Designing a nanobody against Aerococcus christensenii adenylate cyclase

The starting design is a nanobody that rests against a helical stretch of Aerococcus christensenii adenylate cyclase, with its CDR2 loop reaching toward neighboring strands and a loop. All structures and binding outcomes here come from computation, and none has been measured.

Target sequence, possibly one domain of the enzyme: MNYVLETEFKNILSPEEYHKLLTHFKLDQQTANEQNNLYFDTASGQLKEAHAALRLRLTPSYAHLTFKQKFNSAQSKEVTDSLPLPLGQTIWQTGQLEIGPHVQDVLVELGIEPADLQILGRFHTKRLSGEWQGNTLVLDACHFPNFNDFELEMESPDSLEEAEKAFHRFLSTYHIPRRPSKQKVARMLLSDALYSFKTQSLKKGGRE

Starting nanobody: EVQLVESGGGLVQAGGSLRLSCVASGIDISKSRLAWYRQPPGNERDWVATILGAYDVYADSVKGRFTVSRDNAKNTLYLQMNSLEPEDTATYYCWDRDNGIWGQGTLVTVSS

Backbone model:
Amino acid sequence: MNYVLETEFKNILSPEEYHKLLTHFKLDQQTANEQNNLYFDTASGQLKEAHAALRLRLTPSYAHLTFKQKFNSAQSKEVTDSLPLPLGQTIWQTGQLEIGPHVQDVLVELGIEPADLQILGRFHTKRLSGEWQGNTLVLDACHFPNFNDFELEMESPDSLEEAEKAFHRFLSTYHIPRRPSKQKVARMLLSDALYSFKTQSLKKGGRE
Amino acid sequence: EVQLVESGGGLVQAGGSLRLSCVASGIDISKSRLAWYRQPPGNERDWVATILGAYDVYADSVKGRFTVSRDNAKNTLYLQMNSLEPEDTATYYCWDRDNGIWGQGTLVTVSS
């Protein structure tokens, strides 16, 4: 089983912070990586209980099915199967997941039946990447139904301790308060708080 | 036809607990994005909590006191309300986001 190990830190950005970083790092001069993301778990949350996520990422040029499992708040392992693009497009449209061989092995290890996986949600990400002091910077504009947010990620090749120091140094340098990111599914569900009841007709036992 | 029927409301003293039920028909709640809202007397309807599968989120005002859960065999959504306060007095509604369907509500009154 081939895992990719990651050390990364994440922070929510205000729109002003996002645009300031874009301009400062000249990231607005590159073509963004436009991503359609689809997340899965079982109804009982077997991936959640394993501190893991399963995601299809679909772009114009590739489809990746990725299992990611966290060891701690900053470190995780990933397993990715590259799918044929037409298969990824079909999964995106129907939600009927077909598992690649490496993800299949991980699901077997966790005792997860692929037929029990269901859609958690779909969202779009506009991703721009740069570098800062030997670290990879990622700026994501995340588009959920009815709301958007912005996220900073910093991926580091260094030890966990050095990576954390670099991350806090970055935030301090650019005057960004620490705002830990919630999981993407949780951010999607919080959009219900934005659903104003003031503008909708009340329906009882029937149609709106 | 999708229907949601709330029950379990009533009078309870401050500091007490109450569990609300929302029985669904015409949908499979194990696959549905469902929510609880509440409407205090004379006020607008406010979001309380949302659940999708094993994922749940709560309004800040109820976080740590209220818990959403499901019984898939009974196709029923629950709201466990602990450490109730007079400010929790409201009519509570369950909501199916995908179909835009509300229940008829159940009244909770918290006395001081």

Numbering runs sequentially along each chain, without an antibody scheme. The nanobody's Arg33 and Arg97 form salt bridges with the target's Asp192, while its Trp47, Thr50, Leu52 and Val57 cover a largely nonpolar surface around the target's Leu189 and Leu190. Every substitution below is in the nanobody.

Problem: How does Ser30Phe/Tyr55Gln/Gly100Asn compare with the starting design? In CDR1, the backbone of Ser30 hydrogen-bonds to the target's Gln118. In CDR2, Tyr55 hydrogen-bonds to the target's Asp41 and lies against Asp41, Lys48, Leu120 and Val185. Gly100, in CDR3, has no stable contact.

Solution: The mutant is predicted to bind far more weakly, and it has no reliable pose. Losing the tyrosine ring is a plausible cause, but three simultaneous changes leave that open.

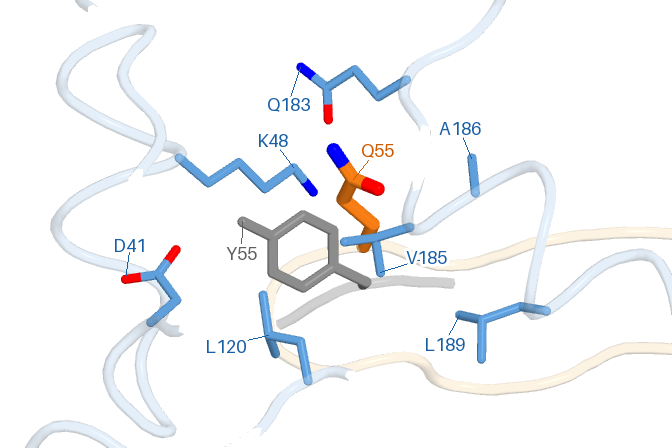
Tyr55Gln laid onto the earlier pose, with the old side chain gray, the new one orange and target residues, including Asp41, Lys48 and Leu120, blue. These views use one predicted model apiece and draw its polar contacts as dashes; some don't hold up in repeat predictions, and the text doesn't count them.

Problem: What does Arg33Phe/Thr50Ser/Leu52Ala do? Besides its salt bridge, Arg33 in CDR1 hydrogen-bonds to the target's Ser191 and Met188 backbone and touches Leu189. In CDR2, Thr50 meets the target's Leu189 and hydrogen-bonds to Asp192, and Leu52 rests on Leu120 and Leu189.

Solution: These substitutions are predicted to weaken binding greatly, leaving no dependable placement. They remove a positive charge and shrink two packing side chains, and either loss could matter.

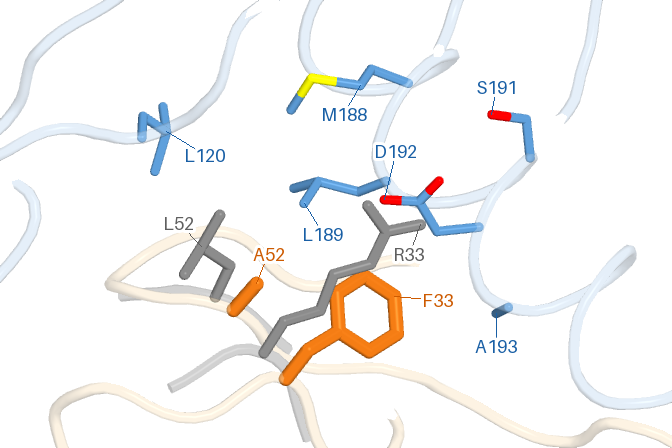
Arg33Phe and Leu52Ala near the target's Leu120, Leu189 and Asp192.

Problem: What happens with Arg33Ile alone, at the position that pairs with the target's Asp192 and bonds to Met188 and Ser191?

Solution: Predicted binding is again much weaker, with no clear pose. Isoleucine offers neither a charge nor side-chain hydrogen bonds, which suggests that nonpolar bulk cannot stand in for arginine here.

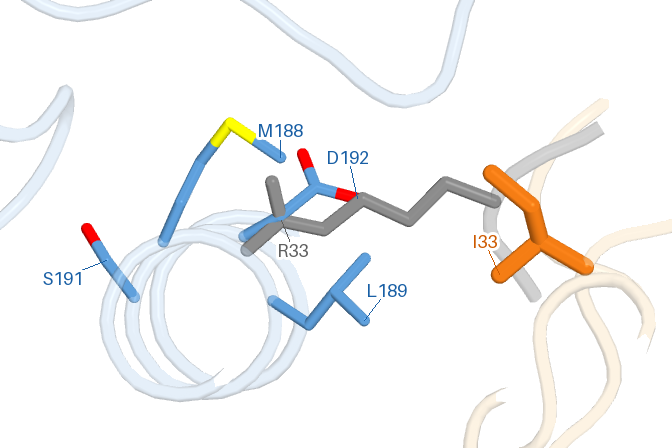
Arg33Ile beside the target's Met188, Ser191 and Asp192.

Problem: How does Ser30Pro fare, given the backbone hydrogen bond from Ser30 to the target's Gln118?

Solution: It is predicted to strengthen binding, and the mutant becomes the best design so far. The pose shifts, and Pro30 only grazes the target's Ala43 and Gln118. These contacts do not explain the gain, though proline may usefully stiffen CDR1.

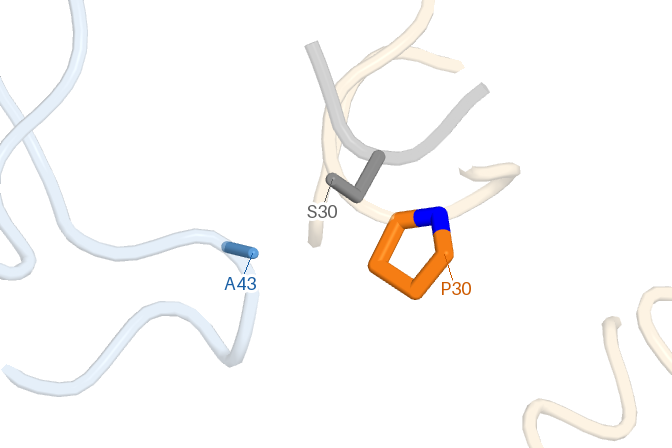
Ser30Pro near the target's Ala43.

Problem: With Pro30 in place, what is the effect of Arg97Ser, where CDR3 forms a salt bridge with the target's Asp192?

Solution: The mutant is predicted to bind more weakly than the best design so far. Ser97 hydrogen-bonds to the target's Ser196, and the nanobody shifts, gaining contacts with Ala193 and Phe197. However, the hydrogen bonds from its Arg33 to Met188 and its Thr50 to Asp192 disappear. The gains apparently fall short of replacing these and the salt bridge.

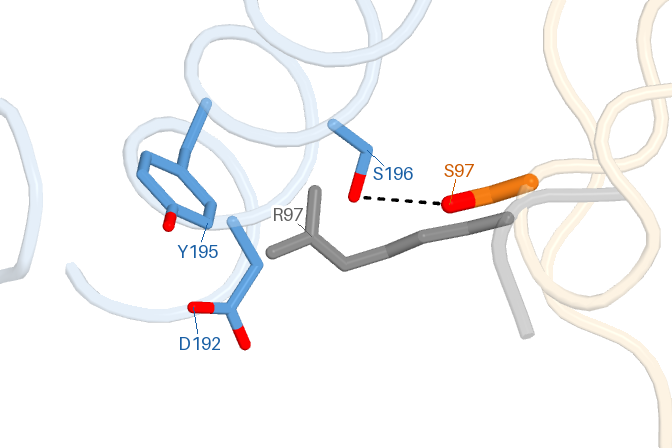
Arg97Ser with the target's Asp192, Tyr195 and Ser196.

Problem: What follows from Tyr55Asn/Val57Ala/Arg97Pro? Tyr55 sits among the target's Asp41, Lys48, Leu120 and Val185, Val57 in CDR2 covers Ala186, Leu189 and Leu190, and Arg97 pairs with Asp192.

Solution: The combination is predicted to weaken binding sharply, and no trustworthy pose emerges. Reduced packing, the lost charge and a proline in CDR3 could each contribute.

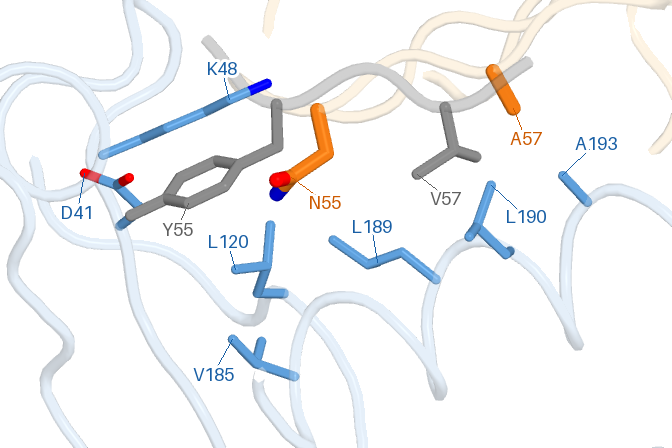
Tyr55Asn and Val57Ala facing the target's Asp41, Lys48, Leu189 and Leu190.

Problem: How does Arg33Asp behave? Arg33 currently pairs with the target's Asp192, touches Leu189 and hydrogen-bonds to the Met188 backbone.

Solution: This mutant is predicted to bind much more weakly and lacks a convincing pose. Aspartate would probably repel Asp192, although the isoleucine result suggests that losing arginine is damaging enough.

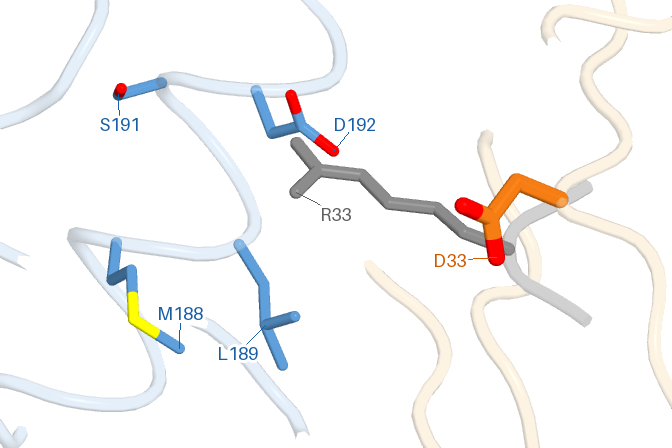
Arg33Asp next to the target's Met188, Leu189 and Asp192.

Problem: What does Tyr55Trp do where tyrosine hydrogen-bonds to the target's Asp41 and fits against Lys48, Leu120 and Val185?

Solution: It is predicted to weaken binding severely, with the placement left uncertain. Tryptophan is aromatic but larger and has no hydroxyl, so the site seems to need tyrosine's particular shape or bonding.

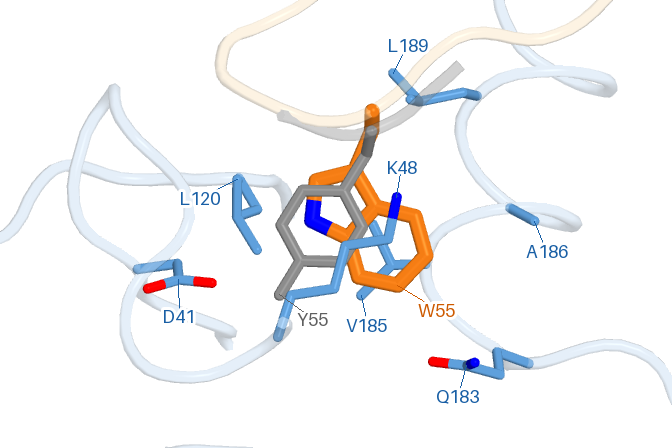
Tyr55Trp among the target's Asp41, Lys48, Leu120 and Val185.

Problem: What about the conservative set Asp56Glu/Val57Ile/Arg97Lys? Asp56 in CDR2 just brushes the target's Leu189, Val57 lies on Ala186, Leu189 and Leu190, and Arg97 pairs with Asp192.

Solution: Together they are predicted to weaken binding. Glu56 has no lasting contact, and Ile57 keeps valine's partners. Lys97 only skims the target's Asn146 and Asp192, and the nanobody's Thr50 stops packing against Asp192. Looser contact with that aspartate may be responsible, but no substitution is isolated.

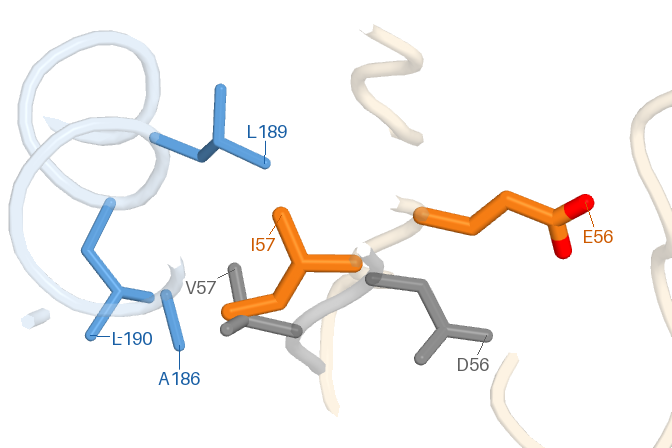
Val57Ile and Asp56Glu by the target's Ala186, Leu189 and Leu190.

Problem: How does Gly53Arg fare at a CDR2 position that scarcely reaches the target's Ala43?

Solution: The mutant is predicted to bind far more weakly, without a well-defined pose. A long, charged side chain may be hard to accommodate on the partly nonpolar surface around the target's Ala43 and Leu120.

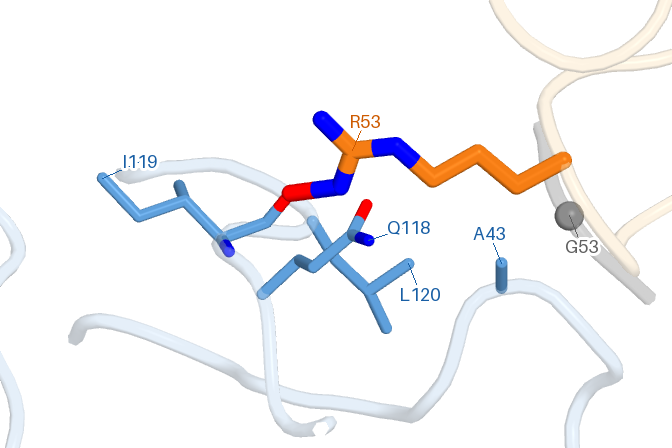
Gly53Arg near the target's Ala43, Gln118 and Leu120.

Problem: What does Gly100Asp do at a CDR3 position with no stable target contact?

Solution: The mutant is predicted to bind more tightly and is now the best design so far. Asp100 hydrogen-bonds to the target's Gln200. As the pose shifts, the framework's Tyr37 bonds to the target's Phe197 backbone, Trp47 meets Leu194, and Arg33 packs against Asp192. The hydrogen bonds from Arg33 to Met188 and Thr50 to Asp192 are lost, as is Trp47's contact with Asp192. The benefit probably comes from the new bond and the reseating along the helix.

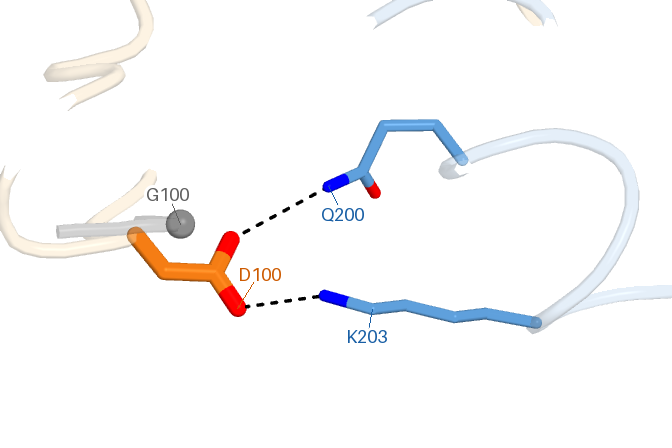
Gly100Asp with the target's Gln200 and Lys203.

Problem: With Pro30 and Asp100 carried forward, what comes of Leu52Ile/Arg97Gln/Asn99Thr? Leu52 rests on the target's Leu120 and Leu189, Arg97 pairs with Asp192, and Asn99 in CDR3 has no persistent contact.

Solution: Predicted binding becomes much weaker. Ile52 leaves the target's Leu120 and only grazes Leu189 and Asp192, Gln97 bonds to Ser196, and Thr99 stays free. The nanobody's Tyr55 trades Val185 for Leu189, its Thr50 loses Leu189, and its Ala54 gains Ser44. Isoleucine's branching may disturb CDR2 packing, though the lost salt bridge could also count.

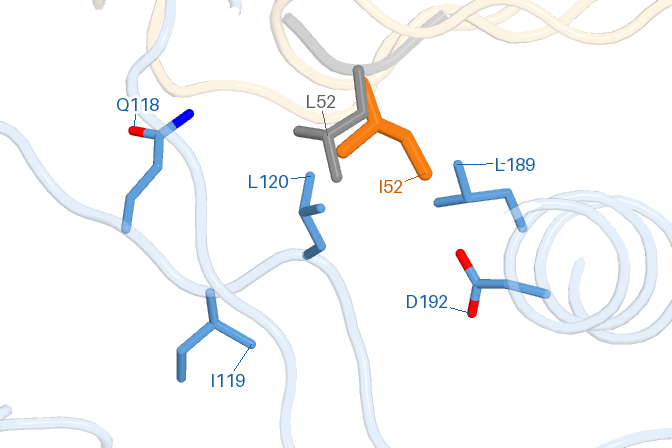
Leu52Ile with the target's Leu120, Leu189 and Asp192.

Problem: How does Ile29Val/Gly53Leu/Arg97Glu compare? Ile29 in CDR1 has no consistent contact, Gly53 just reaches the target's Ala43, and Arg97 pairs with Asp192.

Solution: This set is predicted to strengthen binding, and all three substitutions join the best design so far. Leu53 nestles against the target's Asp41, Ala43, Gln118 and Leu120, Glu97 hydrogen-bonds to Ser196, and Val29 remains free. The nanobody's Lys31 gains contact with Gln118, while its Thr50 loses Leu189. Leucine may fill a space that suits arginine poorly, but the credit cannot be assigned to one change. The salt bridge from position 97 is evidently dispensable in this combination.

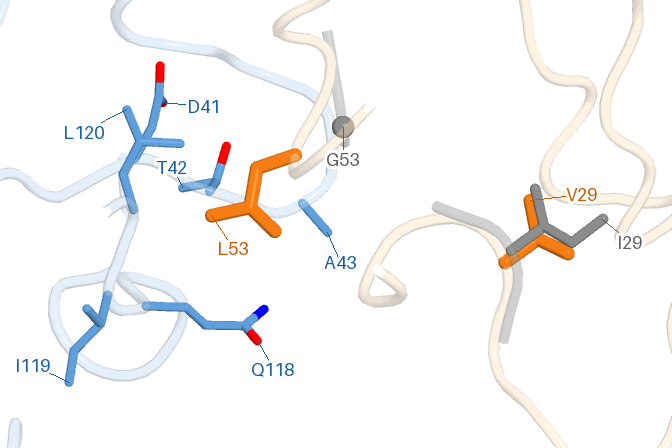
Gly53Leu and Ile29Val, with the target's Asp41, Ala43, Gln118 and Leu120.

Problem: In this updated design, what does Tyr55Arg do? Tyr55 still bonds to the target's Asp41 and contacts Lys48, Leu120 and Val185.

Solution: It is predicted to weaken binding greatly, and the pose becomes unreliable. Arginine could in principle pair with Asp41, but it lacks the ring and brings positive charge near Lys48.

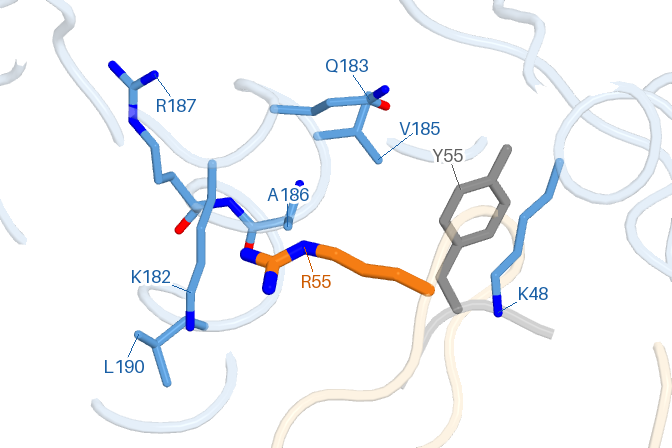
Tyr55Arg laid onto the earlier pose, near the target's Lys48, Lys182 and Val185.

Problem: What does Tyr55Ser do to the same contacts with the target's Asp41, Lys48, Leu120 and Val185?

Solution: The mutant is predicted to bind far more weakly, with no credible placement. Serine keeps a hydroxyl but is probably too short to reach Asp41 or fill the space. Taken with the other replacements, this suggests that both ring and hydroxyl placement matter.

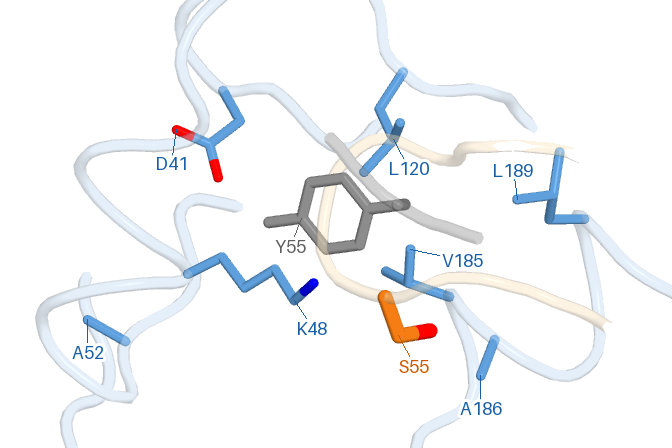
Tyr55Ser laid onto the earlier pose, near the target's Asp41, Lys48 and Leu120.

The best design overall carries Ile29Val/Ser30Pro/Gly53Leu/Arg97Glu/Gly100Asp. It is predicted to bind far more tightly than the starting design, and its modelled interface is confident.

Final nanobody: EVQLVESGGGLVQAGGSLRLSCVASGIDVPKSRLAWYRQPPGNERDWVATILLAYDVYADSVKGRFTVSRDNAKNTLYLQMNSLEPEDTATYYCWDEDNDIWGQGTLVTVSS

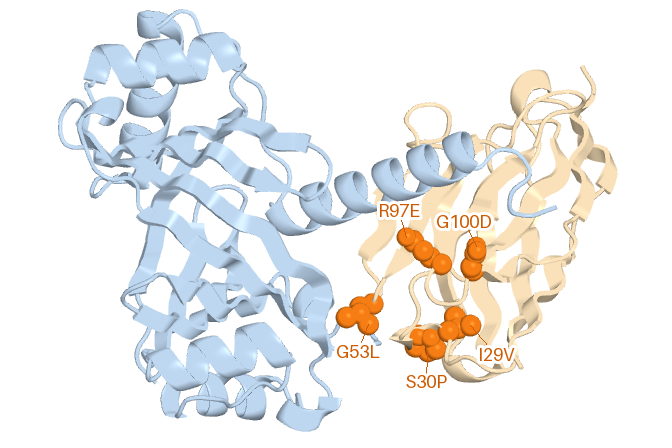
The whole final complex, with the target pale blue, the nanobody pale orange and side chains that differ from the start as orange spheres.

The predictions favor two anchors on the nanobody: Arg33, paired with the target's Asp192, and Tyr55, bonded to Asp41 and enclosed by Lys48, Leu120 and Val185. Nonpolar side chains support them, with Leu52 and Leu53 on the target's Leu120, Val57 on Leu189 and Leu190, and the framework's Trp47 on Leu190, Ala193, Leu194 and Phe197.

They also favor proline at nanobody position 30 and aspartate at 100, although the latter's bond to the target's Gln200 is not evident in the final model. Position 97 accepts glutamate, bonded to the target's Ser196, at least alongside Val29 and Leu53, whereas serine alone is predicted to weaken binding. The models argue against replacing Arg33 or Tyr55 and against arginine at 53. Changes to Leu52 or Val57 deserve caution, since they appear only in combined mutants predicted to bind more weakly.